User: The target is an HTH gntR-type domain-containing protein from Micromonosporaceae, and the binder is a nanobody.

Target sequence: MPIEPHLDRVLRLIRENIAAGTWPPGHKLPTHRQLAEEYGVGMTTIRQAVLLLRTTGELNGHQGVGVFVPDKG

Starting design: QWQLVESGGGLVQAGGSLRLSCTASGFTVSDHPNGWYRQTAGNEREWVAFIFLGGLLIYADSVKGRFTISRDNAKNTVYLQMNSLKPEDTAVYYCAADLFDDDDDDDLSYPYWGQGTPVTVSS

Folding the sequences together gives this model.
Amino acid sequence: MPIEPHLDRVLRLIRENIAAGTWPPGHKLPTHRQLAEEYGVGMTTIRQAVLLLRTTGELNGHQGVGVFVPDKG
Amino acid sequence: QWQLVESGGGLVQAGGSLRLSCTASGFTVSDHPNGWYRQTAGNEREWVAFIFLGGLLIYADSVKGRFTISRDNAKNTVYLQMNSLKPEDTAVYYCAADLFDDDDDDDLSYPYWGQGTPVTVSS
Repeated sequence: MPIEPHLDRVLRLIRENIAAGTWPPGHKLPTHRQLAEEYGVGMTTIRQAVLLLRTTGELNGHQGVGVFVPDKG
Repeated sequence: QWQLVESGGGLVQAGGSLRLSCTASGFTVSDHPNGWYRQTAGNEREWVAFIFLGGLLIYADSVKGRFTISRDNAKNTVYLQMNSLKPEDTAVYYCAADLFDDDDDDDLSYPYWGQGTPVTVSS
């Protein structure tokens, strides 16, 4: 099987936590450093994954506060 | 100083094509996630297409199959090829690059925007 790129794996893992309800609406995600440690990737990979998910609206980010799963309107 | 300058917008009939360009200065565009957003009057900016480090591309569902994002590193330029244009594609199109380096953004990146290039698609 081809090796899954780090970015794609991180995106999948985050999306799975959201879909399974492990991280419910309004949940504050672990820090970028904690995610890097947990998933065994560099900080740049986490930054890109979080940026992508913020871009698509799958996560909300607040500078100096953290990253959150959006509430349903 | 960083700059992003969009060009290529204009008036086009539905079904037509336009190619938008975004030329970066002050930084190398391929070193940053970058892409295109658009904004219609009275609405928030919405993402259209984006390139990430390592070459991952994403497209909004509303443009998949019609728009293509690409990059010419020699010209430090990002393109958005827009085909099969529809009146709902009418918007101001913005180029964006996400600014970060190891010391400036440990948690979140900061987007840097161009001035925008207006696109009008008439029926």

How does this design sit on the target?

Advisor: It lies mainly along one helical stretch. With residues numbered sequentially along each chain, rather than by an antibody scheme, the binder's CDR2 places F52 against target L51 and L52, I58 against L52, and L56 against L7, while L53 touches Q48 and makes a backbone hydrogen bond to it. P33 in CDR1 meets target Q48 and L51, and framework W47 rests on T55 and T56. In CDR3, D98 lies against target L51, D102 forms a salt bridge with R47, and L108 reaches R54, G61, H62 and Q63.

All the structures and outcomes here are a model's predictions, and none has been measured.

User: Taking that design as the template, what does N34M/D98V do?

Advisor: Binder N34, in CDR1, has no lasting contact with the target, and D98 touches target L51. The mutant outperforms the template by a wide margin in silico and becomes the new template. M34 also stays clear of the target, and V98 keeps the L51 contact. Valine probably suits a leucine neighbour better than a carboxylate, which is costly to shield from water. Methionine could also help within the nanobody, so neither edit can take the credit alone.

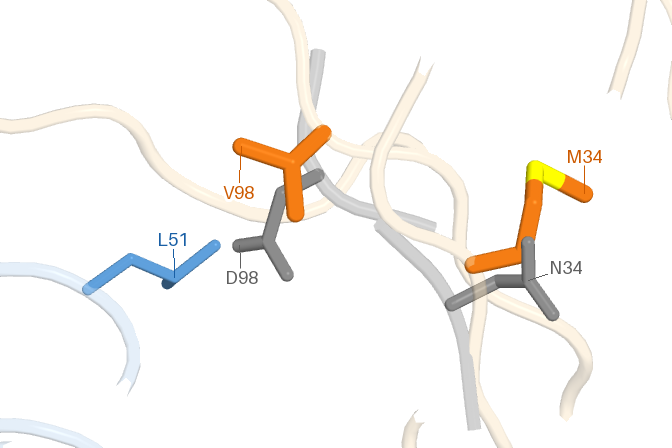
The D98V and N34M edits with target L51, showing old side chains in gray, new ones in orange and the target in blue. The close-ups each come from a single predicted structure, whose polar contacts are dashed; the discussion ignores those that don't recur across predictions.

User: What about Y110K in CDR3?

Advisor: The tyrosine lies against Q63 in a target loop. This mutant performs about like the template in silico and is not kept. K110 holds no steady contact, which suggests that the ring's contact with Q63 is worth little.

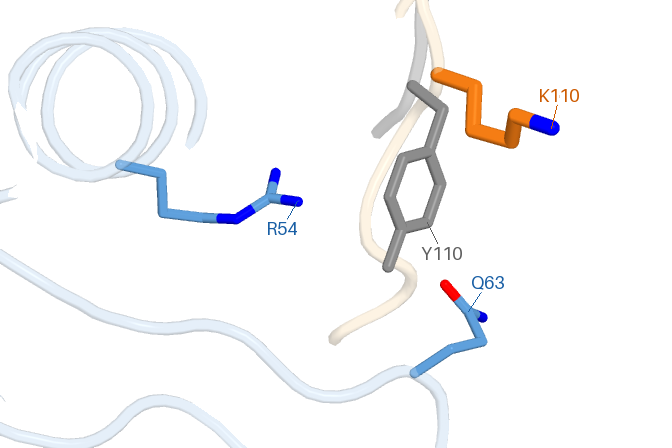
The Y110K edit with target R54 and Q63.

User: How does L57T fare?

Advisor: Binder L57 sits in CDR2 without engaging the target. In silico the mutant outperforms the template, so T57 is carried forward. The threonine does not engage the target either, but binder F52 gains a contact with target L7, and binder P33 loses its contact with Q48. A small shift in how CDR2 sits may be responsible, though the contacts give no direct explanation.

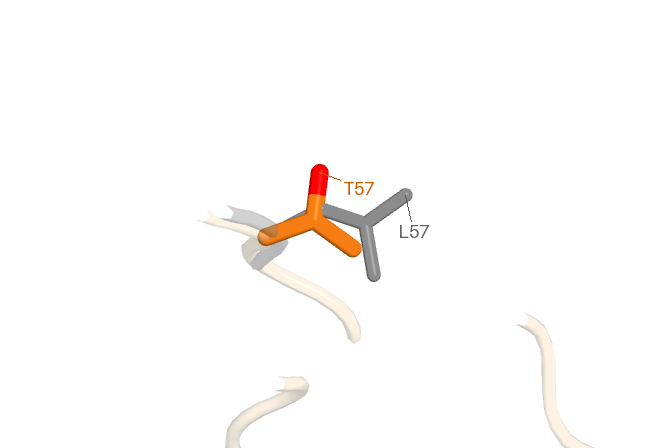
The L57T edit, with no target residue near enough to be drawn.

User: And D102Q/Y110S together?

Advisor: In the current template these CDR3 residues only graze the target, D102 at R47 and Y110 at Q63. The computed result is essentially unchanged, and the template stays. Q102 still grazes R47, while S110 has no stable partner. Elsewhere, binder D104 gains a backbone hydrogen bond to target R47, and D105 gains one to H32 along with a contact to M43. The loop seems able to rearrange without net benefit.

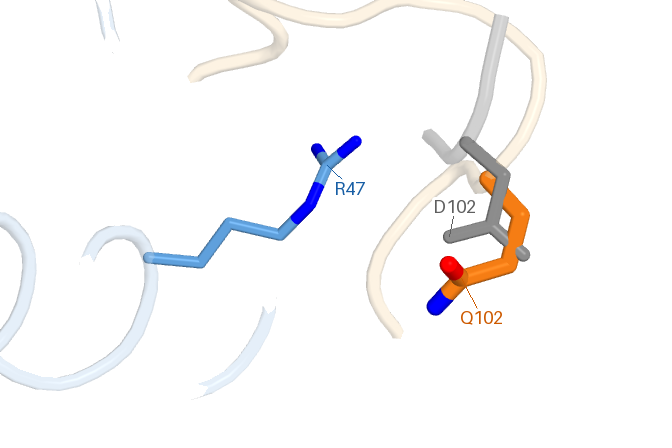
The D102Q edit with target R47.

User: What happens with F52L?

Advisor: This CDR2 phenylalanine nestles among target L7, Q48, L51 and L52. The mutant underperforms severely in silico, and F52 is retained. Of those partners, the new leucine reaches only target L52, and an added hydrogen bond from binder S109 to target R54 does not compensate. Being hydrophobic is apparently not enough here, and it may take the breadth of the ring to span the patch.

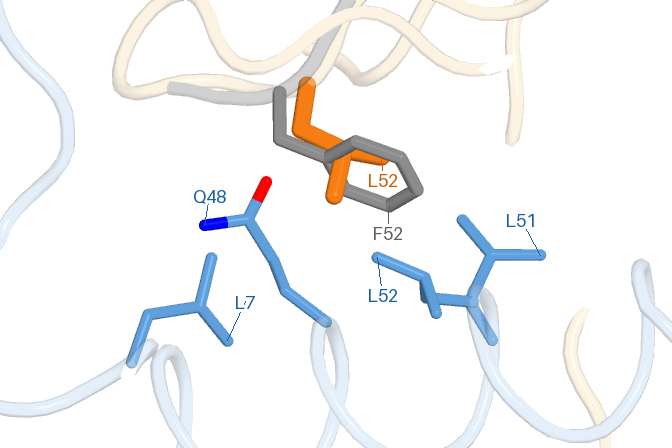
The F52L edit with target L7, Q48, L51 and L52.

User: What does I58W do in the same loop?

Advisor: Binder I58 rests on target L52 and T55. With tryptophan, the design underperforms the template by a large margin in silico, so the edit is dropped. W58 keeps L52 but not T55. Binder F52 also loses target L7, and F100 loses L51, although S109 gains hydrogen bonds to R54. The bulky indole likely pushes the neighbouring hydrophobic contacts out of place.

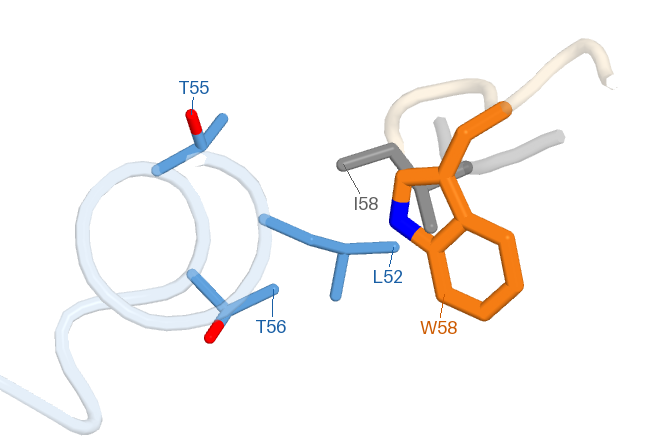
The I58W edit with target L52, T55 and T56.

User: How about F100Y?

Advisor: F100, in the binder's CDR3, lies across R47, Q48 and L51 on the target helix. The mutant underperforms in silico and is set aside. Y100 still touches R47 and forms a hydrogen bond to its backbone, but no longer meets Q48 or L51. Satisfying the hydroxyl may draw the ring away from packing that is worth more than the new bond.

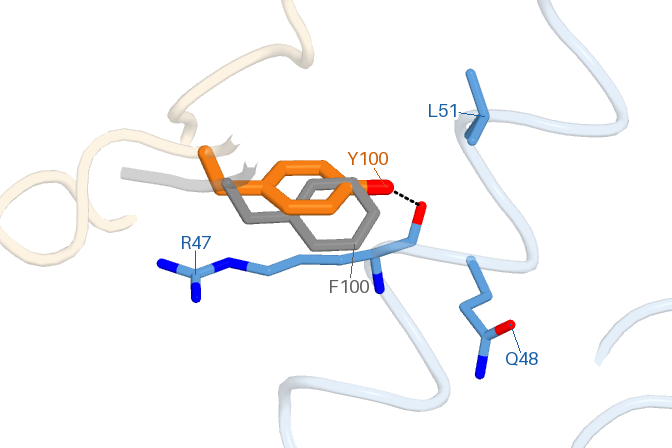
The F100Y edit with target R47, Q48 and L51.

User: What is predicted for D105H?

Advisor: In this template, CDR3 residue D105 sits against target R33 and forms a salt bridge with it. Mutant and template come out about level in silico, so D105 stays. H105 finds no steady partner, while binder D106 picks up a contact with target T31 and a hydrogen bond to the backbone of H32. Either the salt bridge contributes little or the neighbour makes up for it.

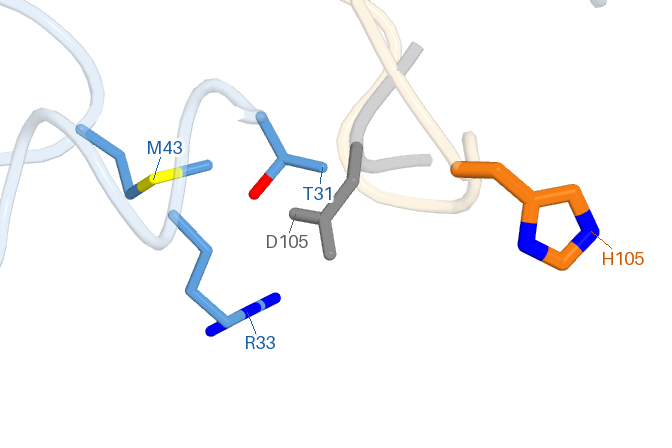
The D105H edit with target T31, R33 and M43.

User: And D102E, which keeps the charge?

Advisor: Binder D102 only brushes target R47. Lengthening it makes no appreciable difference in silico, and the template is unchanged. E102 makes a backbone hydrogen bond to R47, but with aspartate, glutamate and the earlier glutamine-containing mutant all faring alike, this side chain seems to matter little.

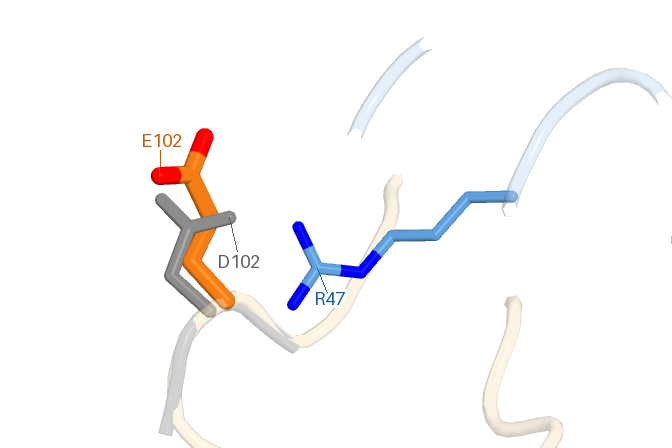
The D102E edit with target R47.

User: What does F100R give?

Advisor: The binder ring being replaced covers target R47, Q48 and L51. In silico this mutant greatly underperforms the template, which keeps F100. R100 loses that packing and brings its positive charge close to target R47, while binder Y110 gains a contact with Q63. Charge repulsion and the loss of hydrophobic cover probably both contribute.

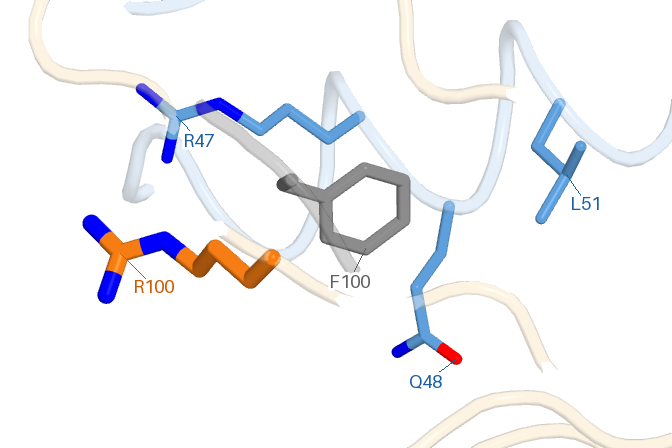
The F100R edit with target R47, Q48 and L51.

User: How does F50L compare?

Advisor: Binder F50, in CDR2, touches target T55. The leucine mutant outperforms the template in silico and takes its place. L50 still touches T55, and binder W47 loses a hydrogen bond to the T55 backbone. Those contacts do not explain the gain, although a smaller side chain might fit more comfortably against the helix.

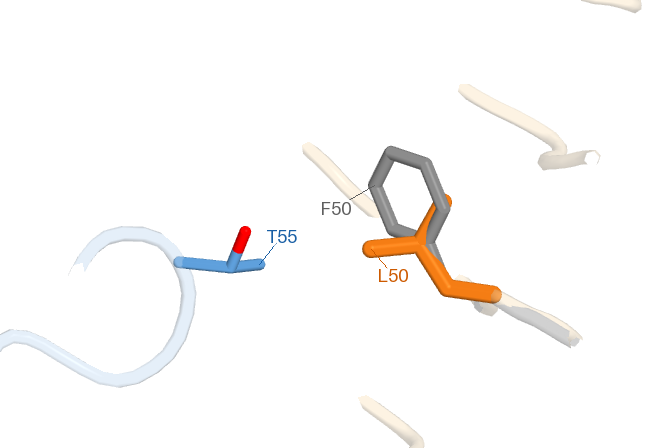
The F50L edit with target T55.

User: What about F52K on that template?

Advisor: Binder F52 still contacts target L7, Q48, L51 and L52. The mutant underperforms heavily in silico and is discarded. The model cannot place it on the target with confidence, so its contacts are unknown. A charge is likely unwelcome among these leucines, and lysine, like the leucine tried here earlier, lacks the broad ring.

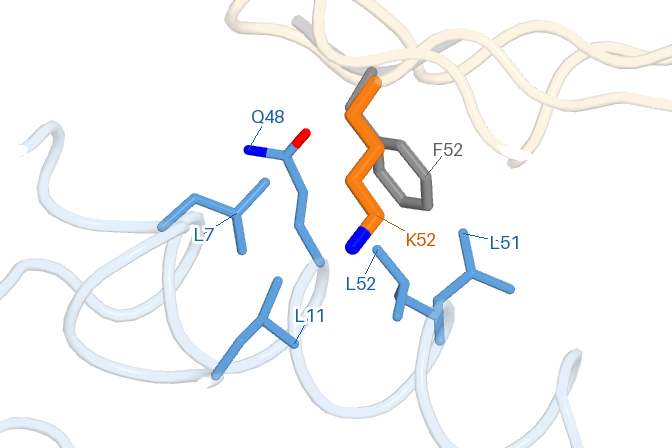
The F52K edit laid onto the template's pose, with target L7, L11, Q48, L51 and L52.

User: What comes of L108D?

Advisor: CDR3 residue L108 now leans on target Q63. The prediction is roughly a tie, and the edit is not adopted. D108 makes only glancing contact with Q63 and G64. This loop site is probably exposed enough for a charge to stay in contact with water.

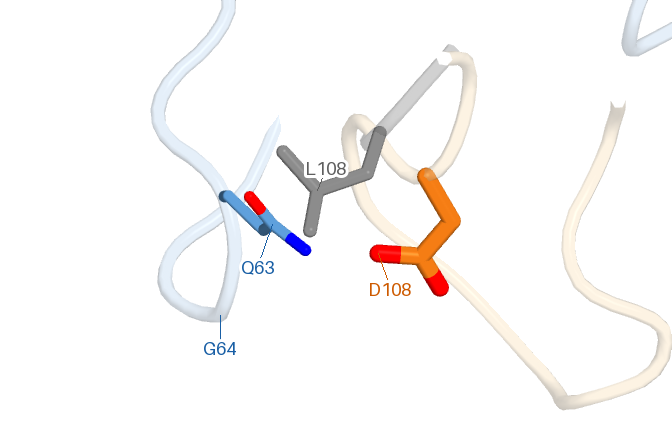
The L108D edit with target Q63 and G64.

User: And D107N beside it?

Advisor: Binder D107 lies against G61 in a target strand. Removing the charge leaves performance about the same in silico, so the template stands. N107 just skims target H32, which suggests that neither the acid nor its G61 contact is essential.

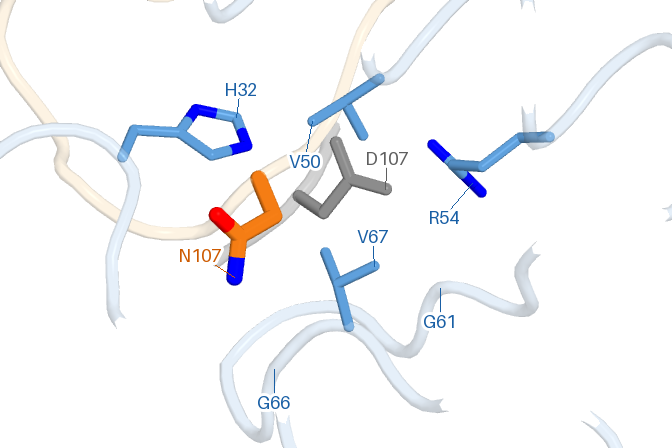
The D107N edit with target H32, V50, R54, G61, G66 and V67.

User: How does F100W turn out?

Advisor: Binder F100 again starts out against target R47, Q48 and L51. The mutant roughly matches the template in silico, and phenylalanine remains. W100 holds on to R47 and L51, though not Q48. Since tyrosine and arginine both lose L51 and both underperform, an aromatic ring that reaches this leucine may be what counts.

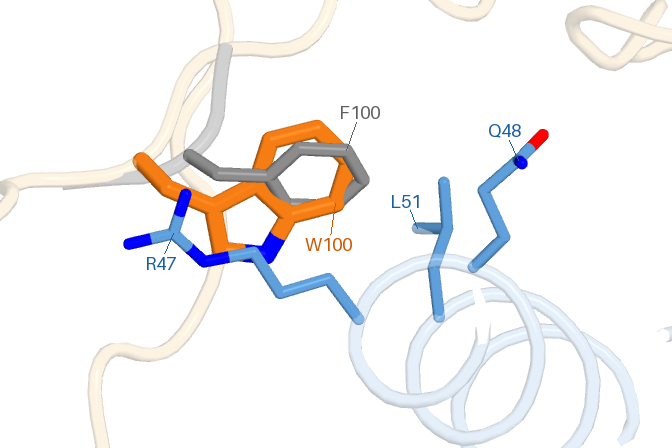
The F100W edit with target R47, Q48 and L51.

User: What is the effect of D105N?

Advisor: In the present template, binder D105 touches T31 in a target loop. No real change shows in silico, and the edit is left out. N105 has no persistent contact. Together with the histidine result, this implies that the design does not depend on an acid here.

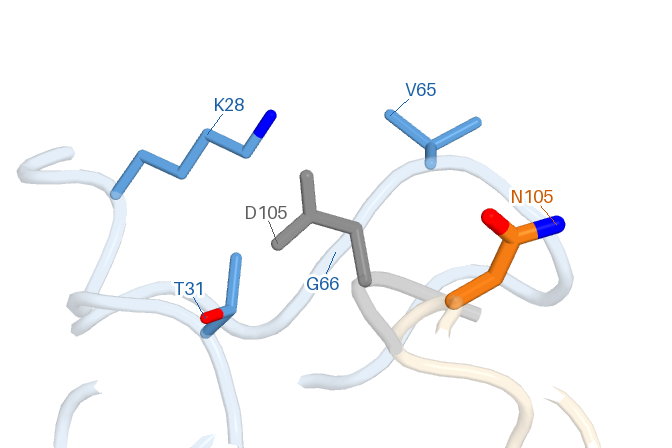
The D105N edit with target K28, T31, V65 and G66.

User: What about L53H in CDR2?

Advisor: Binder L53 lies against target Q48 and makes a backbone hydrogen bond to it. With histidine, the design underperforms in silico, so leucine is kept. H53 preserves both interactions, but binder F100 loses its contact with Q48. The more polar ring may disturb packing around that glutamine. This is at best a partial explanation, because F100W gives up the same contact at no evident cost.

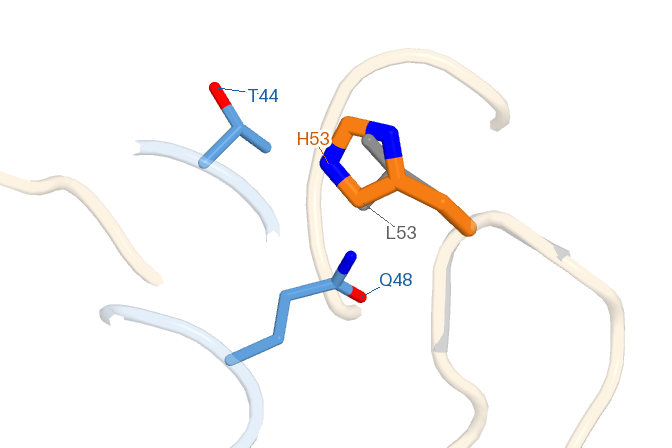
The L53H edit with target T44 and Q48.

User: And L108G?

Advisor: Binder L108 contacts target Q63. Without the side chain, the mutant is on a par with the template in silico and is not carried forward. G108 makes no regular contact with the target. As with aspartate at this position, the leucine appears dispensable.

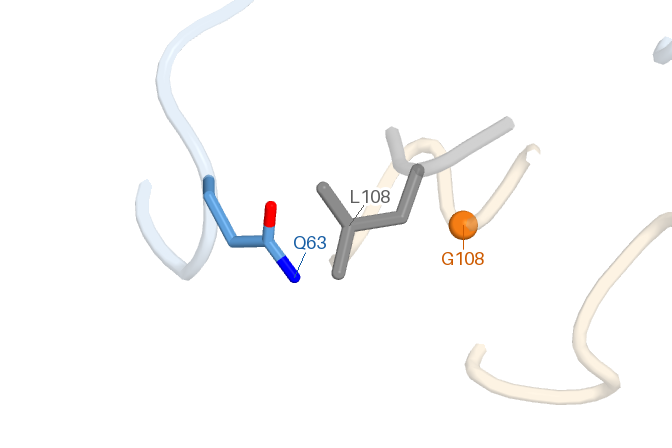
The L108G edit with target Q63.

User: Which design is best overall, and what does this target want from a binder?

Advisor: The best carries N34M/F50L/L57T/D98V. It far outperforms the starting design in silico, and its interface is predicted with confidence.

Its sequence is: QWQLVESGGGLVQAGGSLRLSCTASGFTVSDHPMGWYRQTAGNEREWVALIFLGGLTIYADSVKGRFTISRDNAKNTVYLQMNSLKPEDTAVYYCAAVLFDDDDDDDLSYPYWGQGTPVTVSS

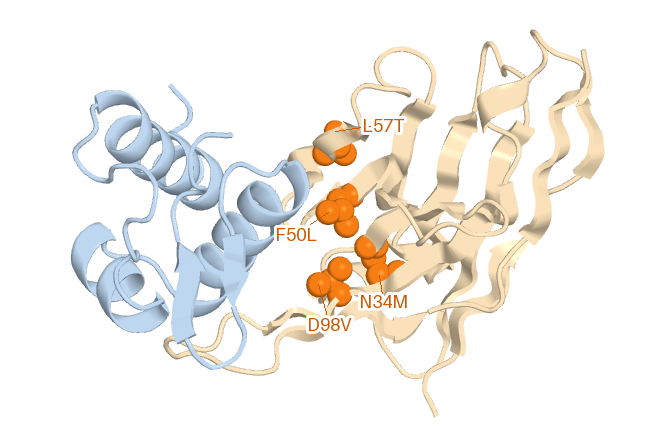
The whole final complex, with the target in pale blue, the binder in pale orange and the side chains that differ from the start as orange spheres.

The predictions favor a closely fitted hydrophobic surface over target R47, Q48, L51, L52 and T55, extending to L7. On the binder, that means phenylalanine at 52 to span the target's leucines, and phenylalanine or tryptophan at 100 to cover R47 and L51. Around those rings they favor aliphatic side chains: binder L53 at target Q48, where it also makes a backbone hydrogen bond, I58 at L52 and T55, and L50 at T55. Binder V98 on target L51 is favored together with M34, and T57 helps without a direct contact. Binder P33, W47 and L56 complete the surface, though no mutant tests them.

The predictions argue against a positive charge at binder 52 or 100, leucine at 52, tyrosine at 100, histidine at 53 and the bulk of tryptophan at 58. The edits tried at CDR3 positions 102, 105, 107, 108 and 110 make little difference, even when hydrogen bonds or a salt bridge come and go. Predicted binding depends much more on how well the nonpolar side chains fit against the target helix.